# Mutating an antibody Fv against a bacterial DUF1844 protein

The target was a bacterial DUF1844 domain-containing protein: MLVSYLSTTAMFQLGLLPGPGGERISPDLANARRTIDLLGVLERKTCGNLTAEEAQLLDDVLADLRMGYVEMENRLAKKRK

The starting antibody Fv had these heavy and light variable domains: VH: EVQLQQSGAELVKPGASVKLSCTASGFTYTSYYSHWVKQRPEQGLEWIGRINSVNGKTKYDPKFQGKATITADTSSNSAYLQLSSLTSEDTAVYYCSRSLPLSFLQYWGQGTLVTVSA VL: DIQMTQSPSSLSASLGGKVTITCKASQDVHIWLAWYQHKPGKGPRLLIHYISVLEPGIPSRFSGSGSGRDYSFSISNLEPEDIATYYCLQRYPLSTFGGGTKLEIK

A model of the two together, with the target as the first chain:
């Protein structure tokens, strides 16, 4: 499903999942932001056309990703100080 | 070191309500979920629900809808579980837990025993 | 609502041996699968998350695998401290534990 693909892509871009050989992947906040924003567009474009369960899942996924983005952003800012 | 400190054991009568607390120390994240988990004697773990620390939104397992109410006080780094209309089926150990965004229940309290007895 | 069917419900095994526990989900849970260890008198302990990723400090004799609806958890080189009950957990949109597997060492 498209939502699962984009969510997983964003998680890789946030550096939350290991690479294929178990290697650590560096965060790419710019592309993570773009992927999360794309899911936000998907939510808006599908408004009123989803089942209650689908709408709730998409809302939960976006909230989770946005909070995860903020936490990674804070972690990287702490590292620079 | 992160610690989740739960309130003490409760002995309560059927029909009453109880409110359990969980306070974190050494936990400095601002975006997280607080969860509650039930374990009846000789039974497995059951997820009750969670509260989102940022927007206050709650989610409950349908089995606990109407039984459990989860609240939080972020200024005191605390979460609460209220159980209403207590019956013997509510006798259990209740755990609080926290998870970071996109992650799993990593941080756990020690458990609070609630005993419902006439 | 997602159901998690964990088997077996109990196991007995020898020191130094290997055990495998399975969880079957009622639908695809993707990467949202974790494994916990629970000992009496303590809070549960997260061992593995994202299906197969070990938590820091967890020995490599613990492993996880699976995809779609079918997931496995294994402990090799069993030690006495591994006596516990083990649970799978899925976490989207609501969390659901499996029924648990009580491990005893004979």
């Amino acid at each position: 499903m498209l939502v699962s693909y984009l969510s997983t892509t964003a998680m890789f871009q946030l550096g939350l999942l290991p690479g294929p050989g178990g290697e650590r992947i560096s965060p790419d906040l710019a592309n993570a932001r773009r992927t999360i924003d794309l899911l936000g567009v998907l939510e808006r474009k599908t408004c009123g056309n989803l089942t209650a369960e689908e709408a709730q899942l998409l809302d939960d996924v976006l909230a989770d990703l946005r909070m995860g983005y903020v936490e990674m952003e804070n972690r990287l800012a702490k590292k620079r100080k | 070191e992160v610690q989740l400190q739960q309130s003490g054991a409760e002995l309560v009568k059927p029909g009453a309500s109880v409110k359990l607390s969980c306070t974190a120390s050494g936990f400095t994240y601002t975006s997280y979920y607080s969860h509650w988990v039930k374990q009846r004697p000789e039974q497995g773990l059951e997820w009750i629900g969670r509260i989102n620390s940022v927007n206050g939104k709650t989610k409950y397992d349908p089995k606990f809808q109407g039984k459990a109410t989860i609240t939080a006080d972020t200024s005191s780094n605390s979460a609460y579980l209220q159980l209403s209309s207590l019956t013997s089926e509510d006798t259990a150990v209740y755990y609080c837990s926290r998870s970071l965004p996109l992650s799993f229940l990593q941080y756990w309290g020690q458990g609070t025993l609630v005993t419902v007895s006439a | 609502d997602i159901q998690m069917t964990q088997s077996p419900s109990s196991l007995s095994a020898s020191l130094g041996g290997k055990v495998t526990i399975t969880c079957k989900a009622s639908q695809d849970v993707h990467i949202w699968l974790a494994w916990y260890q629970h000992k009496p008198g303590k809070g549960p302990r997260l061992l593995i998350h994202y299906i197969s990723v070990l938590e820091p400090g967890i020995p490599s004799r613990f492993s996880g695998s699976g995809s779609g609806r079918d997931y496995s958890f294994s402990i090799s080189n069993l030690e006495p401290e591994d006596i516990a009950t083990y649970y799978c957990l899925q976490r989207y949109p609501l969390s659901t534990f499996g029924g648990g597997t009580k491990l005893e060492i004979k």

The site was mostly helical. It combined hydrophobic target residues, including M11, M67 and the loop residues L16 and L17, with the acidic D59, D60 and D64. Numbering runs sequentially along each chain. Antibody residues are marked heavy or light, and the rest belong to the target.

All structures and effects here were computed, and none was confirmed by experiment. Each mutant was compared with the parent sequence, the best design up to that point.

## Light P93F

Light P93F, in CDR-L3, was predicted to be helpful. The proline had only grazed L57 and D60, whereas phenylalanine lay against Q56 and L57. Its larger ring probably covered helix surface that proline could not reach. The mutant became the parent sequence.

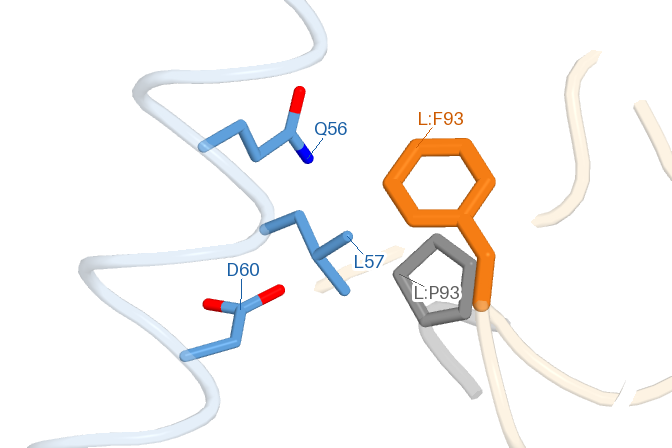
Light P93F beside Q56, L57 and D60, with the old side chain gray, the new one orange and target residues blue. These views use one predicted model apiece and draw its polar contacts as dashes; the text counts only contacts that most of the models share.

## Heavy S31I and light L94G

Computed binding went up with heavy S31I and light L94G. In CDR-H1, isoleucine kept serine's contact with M67 and also reached V70. Light position 94 made no lasting contact before or after, and heavy K59 left Q56. Extra hydrophobic contact or a more flexible CDR-L3 could explain the gain. Both mutations were carried forward.

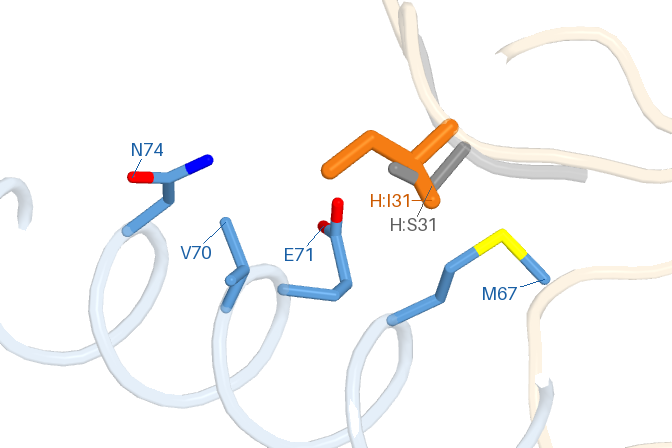
Heavy S31I with target M67, V70, E71 and N74.

## Heavy Y33G and light R91F

Combining heavy Y33G with light R91F was predicted to be very harmful. The tyrosine had hydrogen-bonded to D64 and rested against D64 and M67, while the arginine had formed a salt bridge with D64. The mutant could not be placed reliably, but stripping polar partners from an interface carboxylate is a plausible cause. Neither mutation was kept.

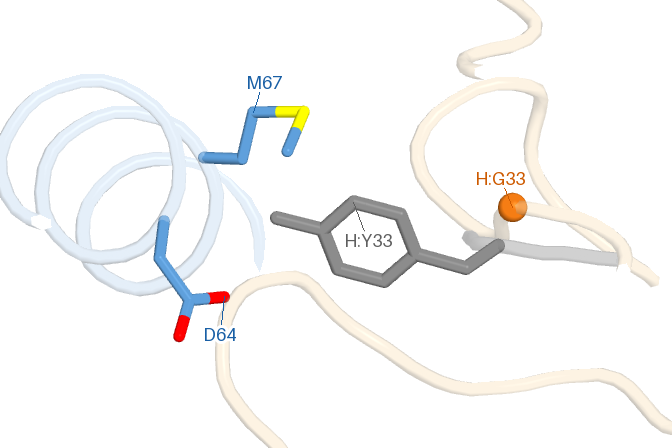
Heavy Y33G laid onto the parent sequence's pose, near target D64 and M67.

## Heavy N52K and light Y50V

Heavy N52K with light Y50V sent computed binding sharply down, and the pair was dropped. The asparagine had touched M67, but lysine merely brushed A63. Valine kept tyrosine's contact with L17 and lost M11, perhaps for lack of reach. Heavy Y33 also lost M67, heavy K59 its salt bridge to D60, and light I31 its contact with L17, suggesting a wider loosening.

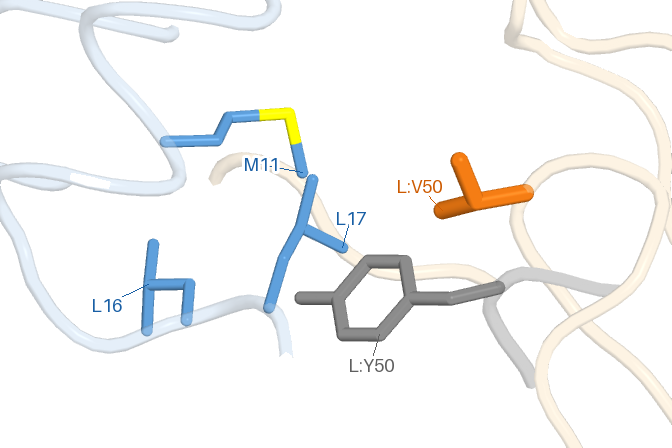
Light Y50V with target M11, L16 and L17.

## Heavy P101L and heavy L102M

In CDR-H3, heavy P101L plus heavy L102M was predicted to be severely harmful and was discarded. Proline had sat against M67 and G68. Leucine had nestled among M11, L16, D64, L65 and G68, its backbone hydrogen-bonded to D64. No dependable pose emerged for the mutant, which may have lost both loop rigidity and side-chain fit.

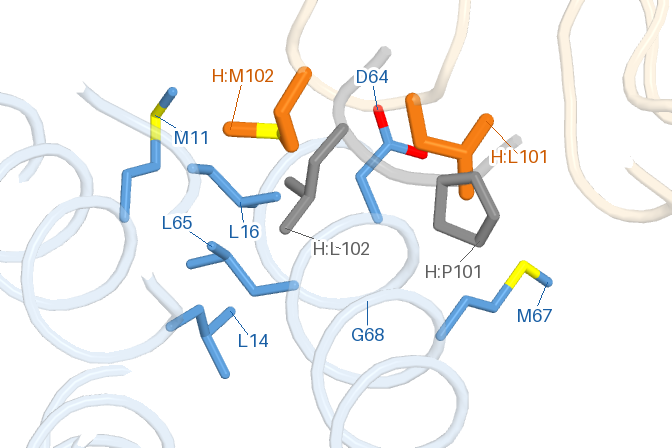
Heavy P101L and L102M among target M11, L16, D64, L65, M67 and G68.

## Light V53I and light F93P

Computed binding went down with light V53I and the reversion light F93P. Isoleucine touched P18 as valine had, while proline again only skimmed L57 and D60. Light Y92 regained its starting contacts with V61 and D64, but heavy R50 lost a salt bridge to D60, heavy L102 lost G68, and light I31 lost L17. The decline fitted phenylalanine's earlier benefit, and the parent sequence stood.

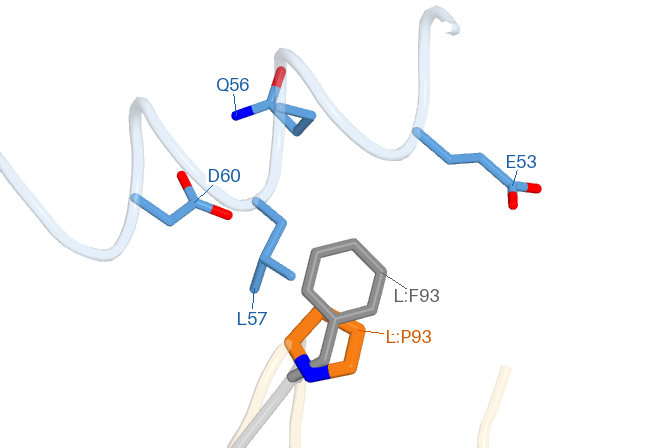
Light F93P with target E53, Q56, L57 and D60.

## Heavy Y29R

Heavy Y29R was predicted to be harmless, with no real gain, and was not adopted. Tyrosine's packing against E71 gave way to a salt bridge with the same residue. The arginine also came close to R75, where repulsion between positive charges may have cancelled the benefit.

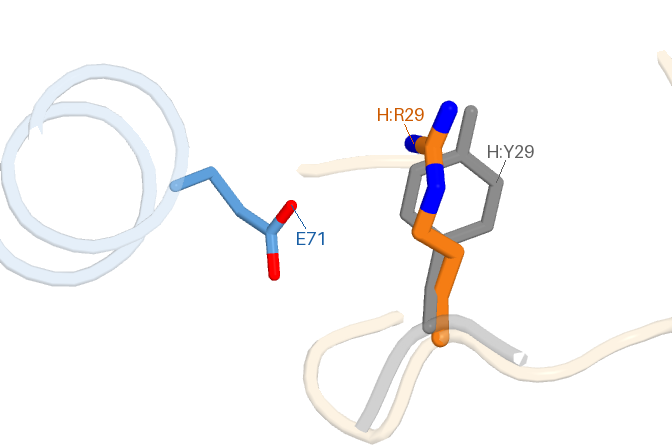
Heavy Y29R beside target E71.

## Heavy P101L and light Y50M

With heavy P101L and light Y50M, computed binding went far down. The proline had contacted M67 and G68, and the tyrosine M11 and L17, but the mutant's placement was too uncertain to read new contacts. Both rings may help hold the interface in shape, although neither was replaced alone. Both stayed in the parent sequence.

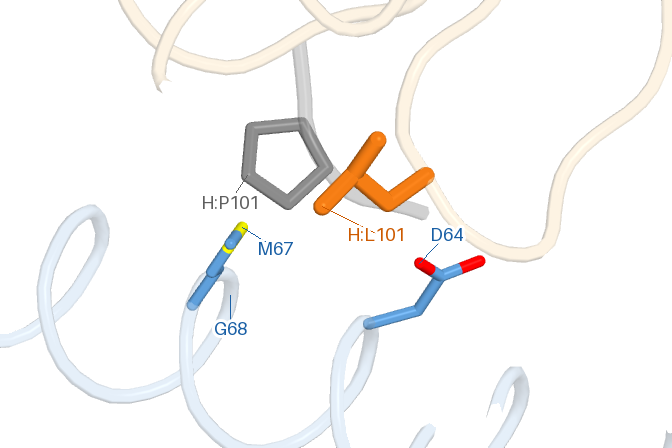
Heavy P101L with target D64, M67 and G68.

## Heavy K57L and light Y92H

Heavy K57L and light Y92H left computed binding about level and were not kept. Leucine gave up lysine's salt bridge to D59. Tyrosine had hydrogen-bonded to S4 and leaned on L57, and histidine hardly reached either. These interactions apparently added little, as is common for polar contacts that compete with water.

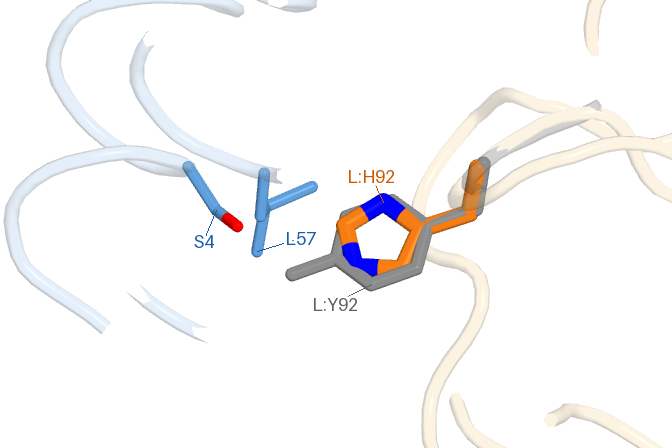
Light Y92H with target S4 and L57.

## Heavy L102Y and light F93H

The mutant carrying heavy L102Y and light F93H showed a steep drop in computed binding and was rejected. It had no trustworthy pose to inspect. Tyrosine may have been too bulky for leucine's place among M11, L16 and L65, and the more polar histidine may have suited L57 less than phenylalanine did.

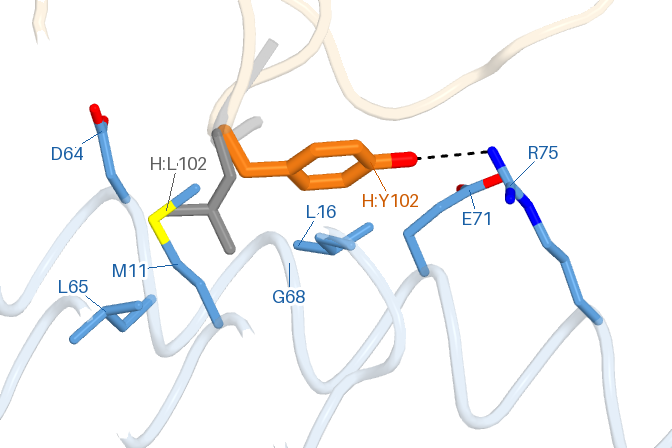
Heavy L102Y with target residues including M11, L16, D64 and L65.

## Heavy L102I and light V53L

Together, heavy L102I and light V53L were predicted to be harmful, so neither was retained. Heavy I102 kept the same packing partners and the backbone hydrogen bond to D64, and light L53 still met P18. The contacts did not explain the decline.

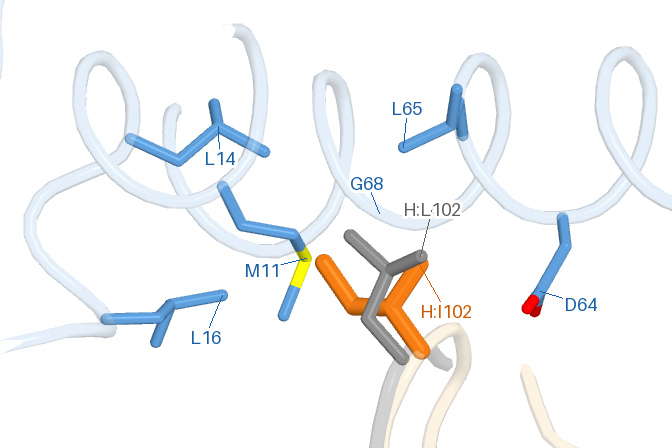
Heavy L102I among target M11, L14, L16, D64, L65 and G68.

## Heavy Y29F and heavy Y33G

Pairing heavy Y29F with heavy Y33G brought computed binding down. Phenylalanine preserved the contact with E71, but glycine offered nothing to D64 or M67, and heavy R50 and heavy K59 lost their salt bridges to D60. Since heavy position 29 had tolerated arginine, glycine was the likelier cause. The parent sequence was unchanged.

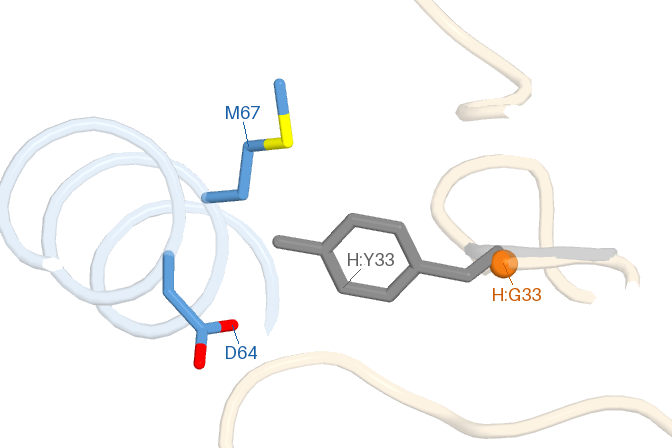
Heavy Y33G beside target D64 and M67.

## Heavy L102V and light I31L

Heavy L102V plus light I31L was predicted to be harmful and was set aside. The shorter valine held on to L16, D64 and L65 but missed M11 and G68. Light position 31 traded M11 and L17 for T8. Both mutations thus withdrew from M11, probably leaving the hydrophobic patch less well covered.

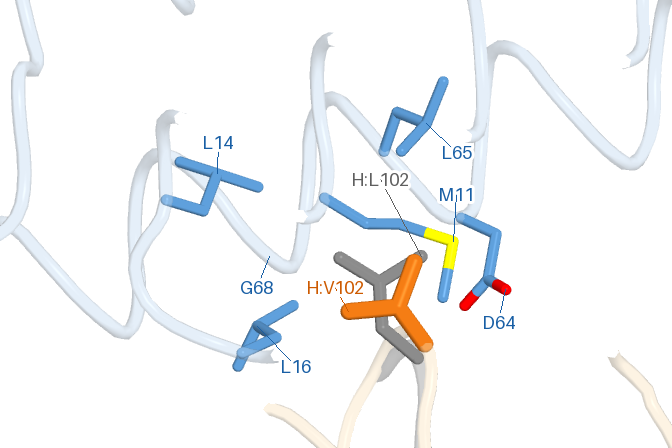
Heavy L102V with target M11, L14, L16, D64, L65 and G68.

## Heavy I31S and light H30S

Computed binding went up with the reversion heavy I31S and light H30S. Heavy S31 kept M67 and released V70, while heavy K59 lost its salt bridge to D60. In CDR-L1, serine hydrogen-bonded to T8, replacing histidine's hydrogen bond and packing with S4. The smaller polar residue may have suited this helix better, though it was not tested alone, and the V70 contact appeared dispensable. This mutant became the parent sequence.

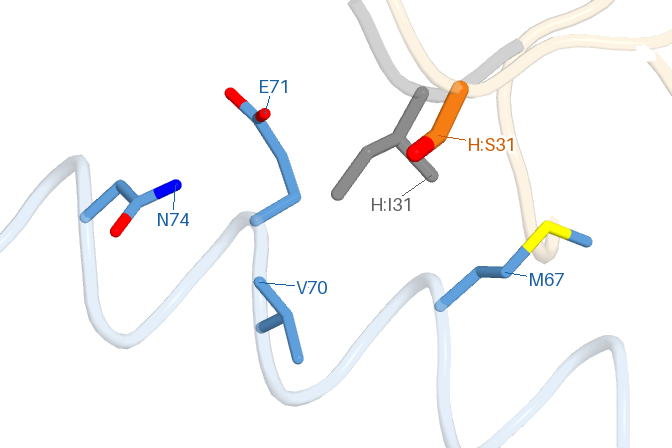
Heavy I31S with target M67, V70, E71 and N74.

## Heavy N55L and heavy L102H

Heavy N55L with heavy L102H was predicted to be strongly harmful and was not carried forward. Heavy position 55 only grazed A63 either way. Histidine kept M11 and L16 but lost D64, L65 and G68, including the backbone hydrogen bond. Heavy P101 picked up D64, while light I31 lost M11. A flat, polar ring probably fitted leucine's niche poorly.

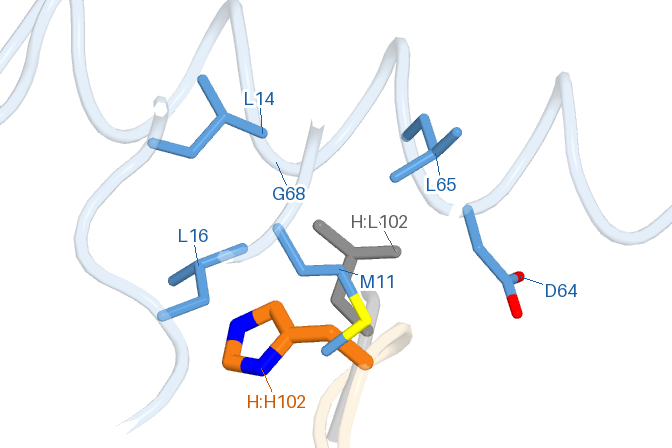
Heavy L102H among target M11, L14, L16, D64, L65 and G68.

## The resulting design: light H30S, P93F and L94G

The best design overall had the original heavy chain and three light-chain mutations: VH: EVQLQQSGAELVKPGASVKLSCTASGFTYTSYYSHWVKQRPEQGLEWIGRINSVNGKTKYDPKFQGKATITADTSSNSAYLQLSSLTSEDTAVYYCSRSLPLSFLQYWGQGTLVTVSA VL: DIQMTQSPSSLSASLGGKVTITCKASQDVSIWLAWYQHKPGKGPRLLIHYISVLEPGIPSRFSGSGSGRDYSFSISNLEPEDIATYYCLQRYFGSTFGGGTKLEIK

Its computed binding was far above that of the start, and its interface was predicted with confidence.

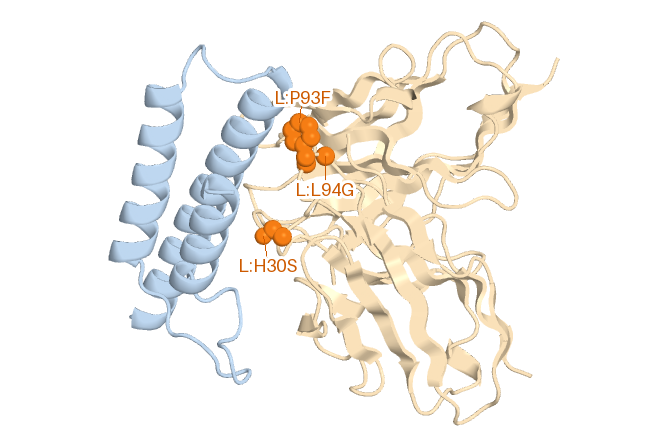
The final complex, with the target pale blue, the antibody pale orange and side chains that differ from the start as orange spheres.

## What this target wants

The predictions favored leucine at heavy 102, set among M11, L16 and L65 with its backbone bonded to D64. Every replacement, even isoleucine, came with lower computed binding, although always alongside a second mutation. The favored designs also gave D64 a hydrogen-bonding aromatic, heavy Y33, and a positive charge, light R91. They kept the rigid heavy P101 against M67, and light I31 and light Y50 over the hydrophobic M11 and L17.

Phenylalanine at light 93, against Q56 and L57, was the only predicted gain isolated by a single mutation. Serine at light 30 and glycine at light 94 arrived in favorable pairs, while heavy 29, heavy 57 and light 92 tolerated change. The predictions argued against reshaping heavy 101 and 102, removing the polar partners of D64, or uncovering M11 and L17.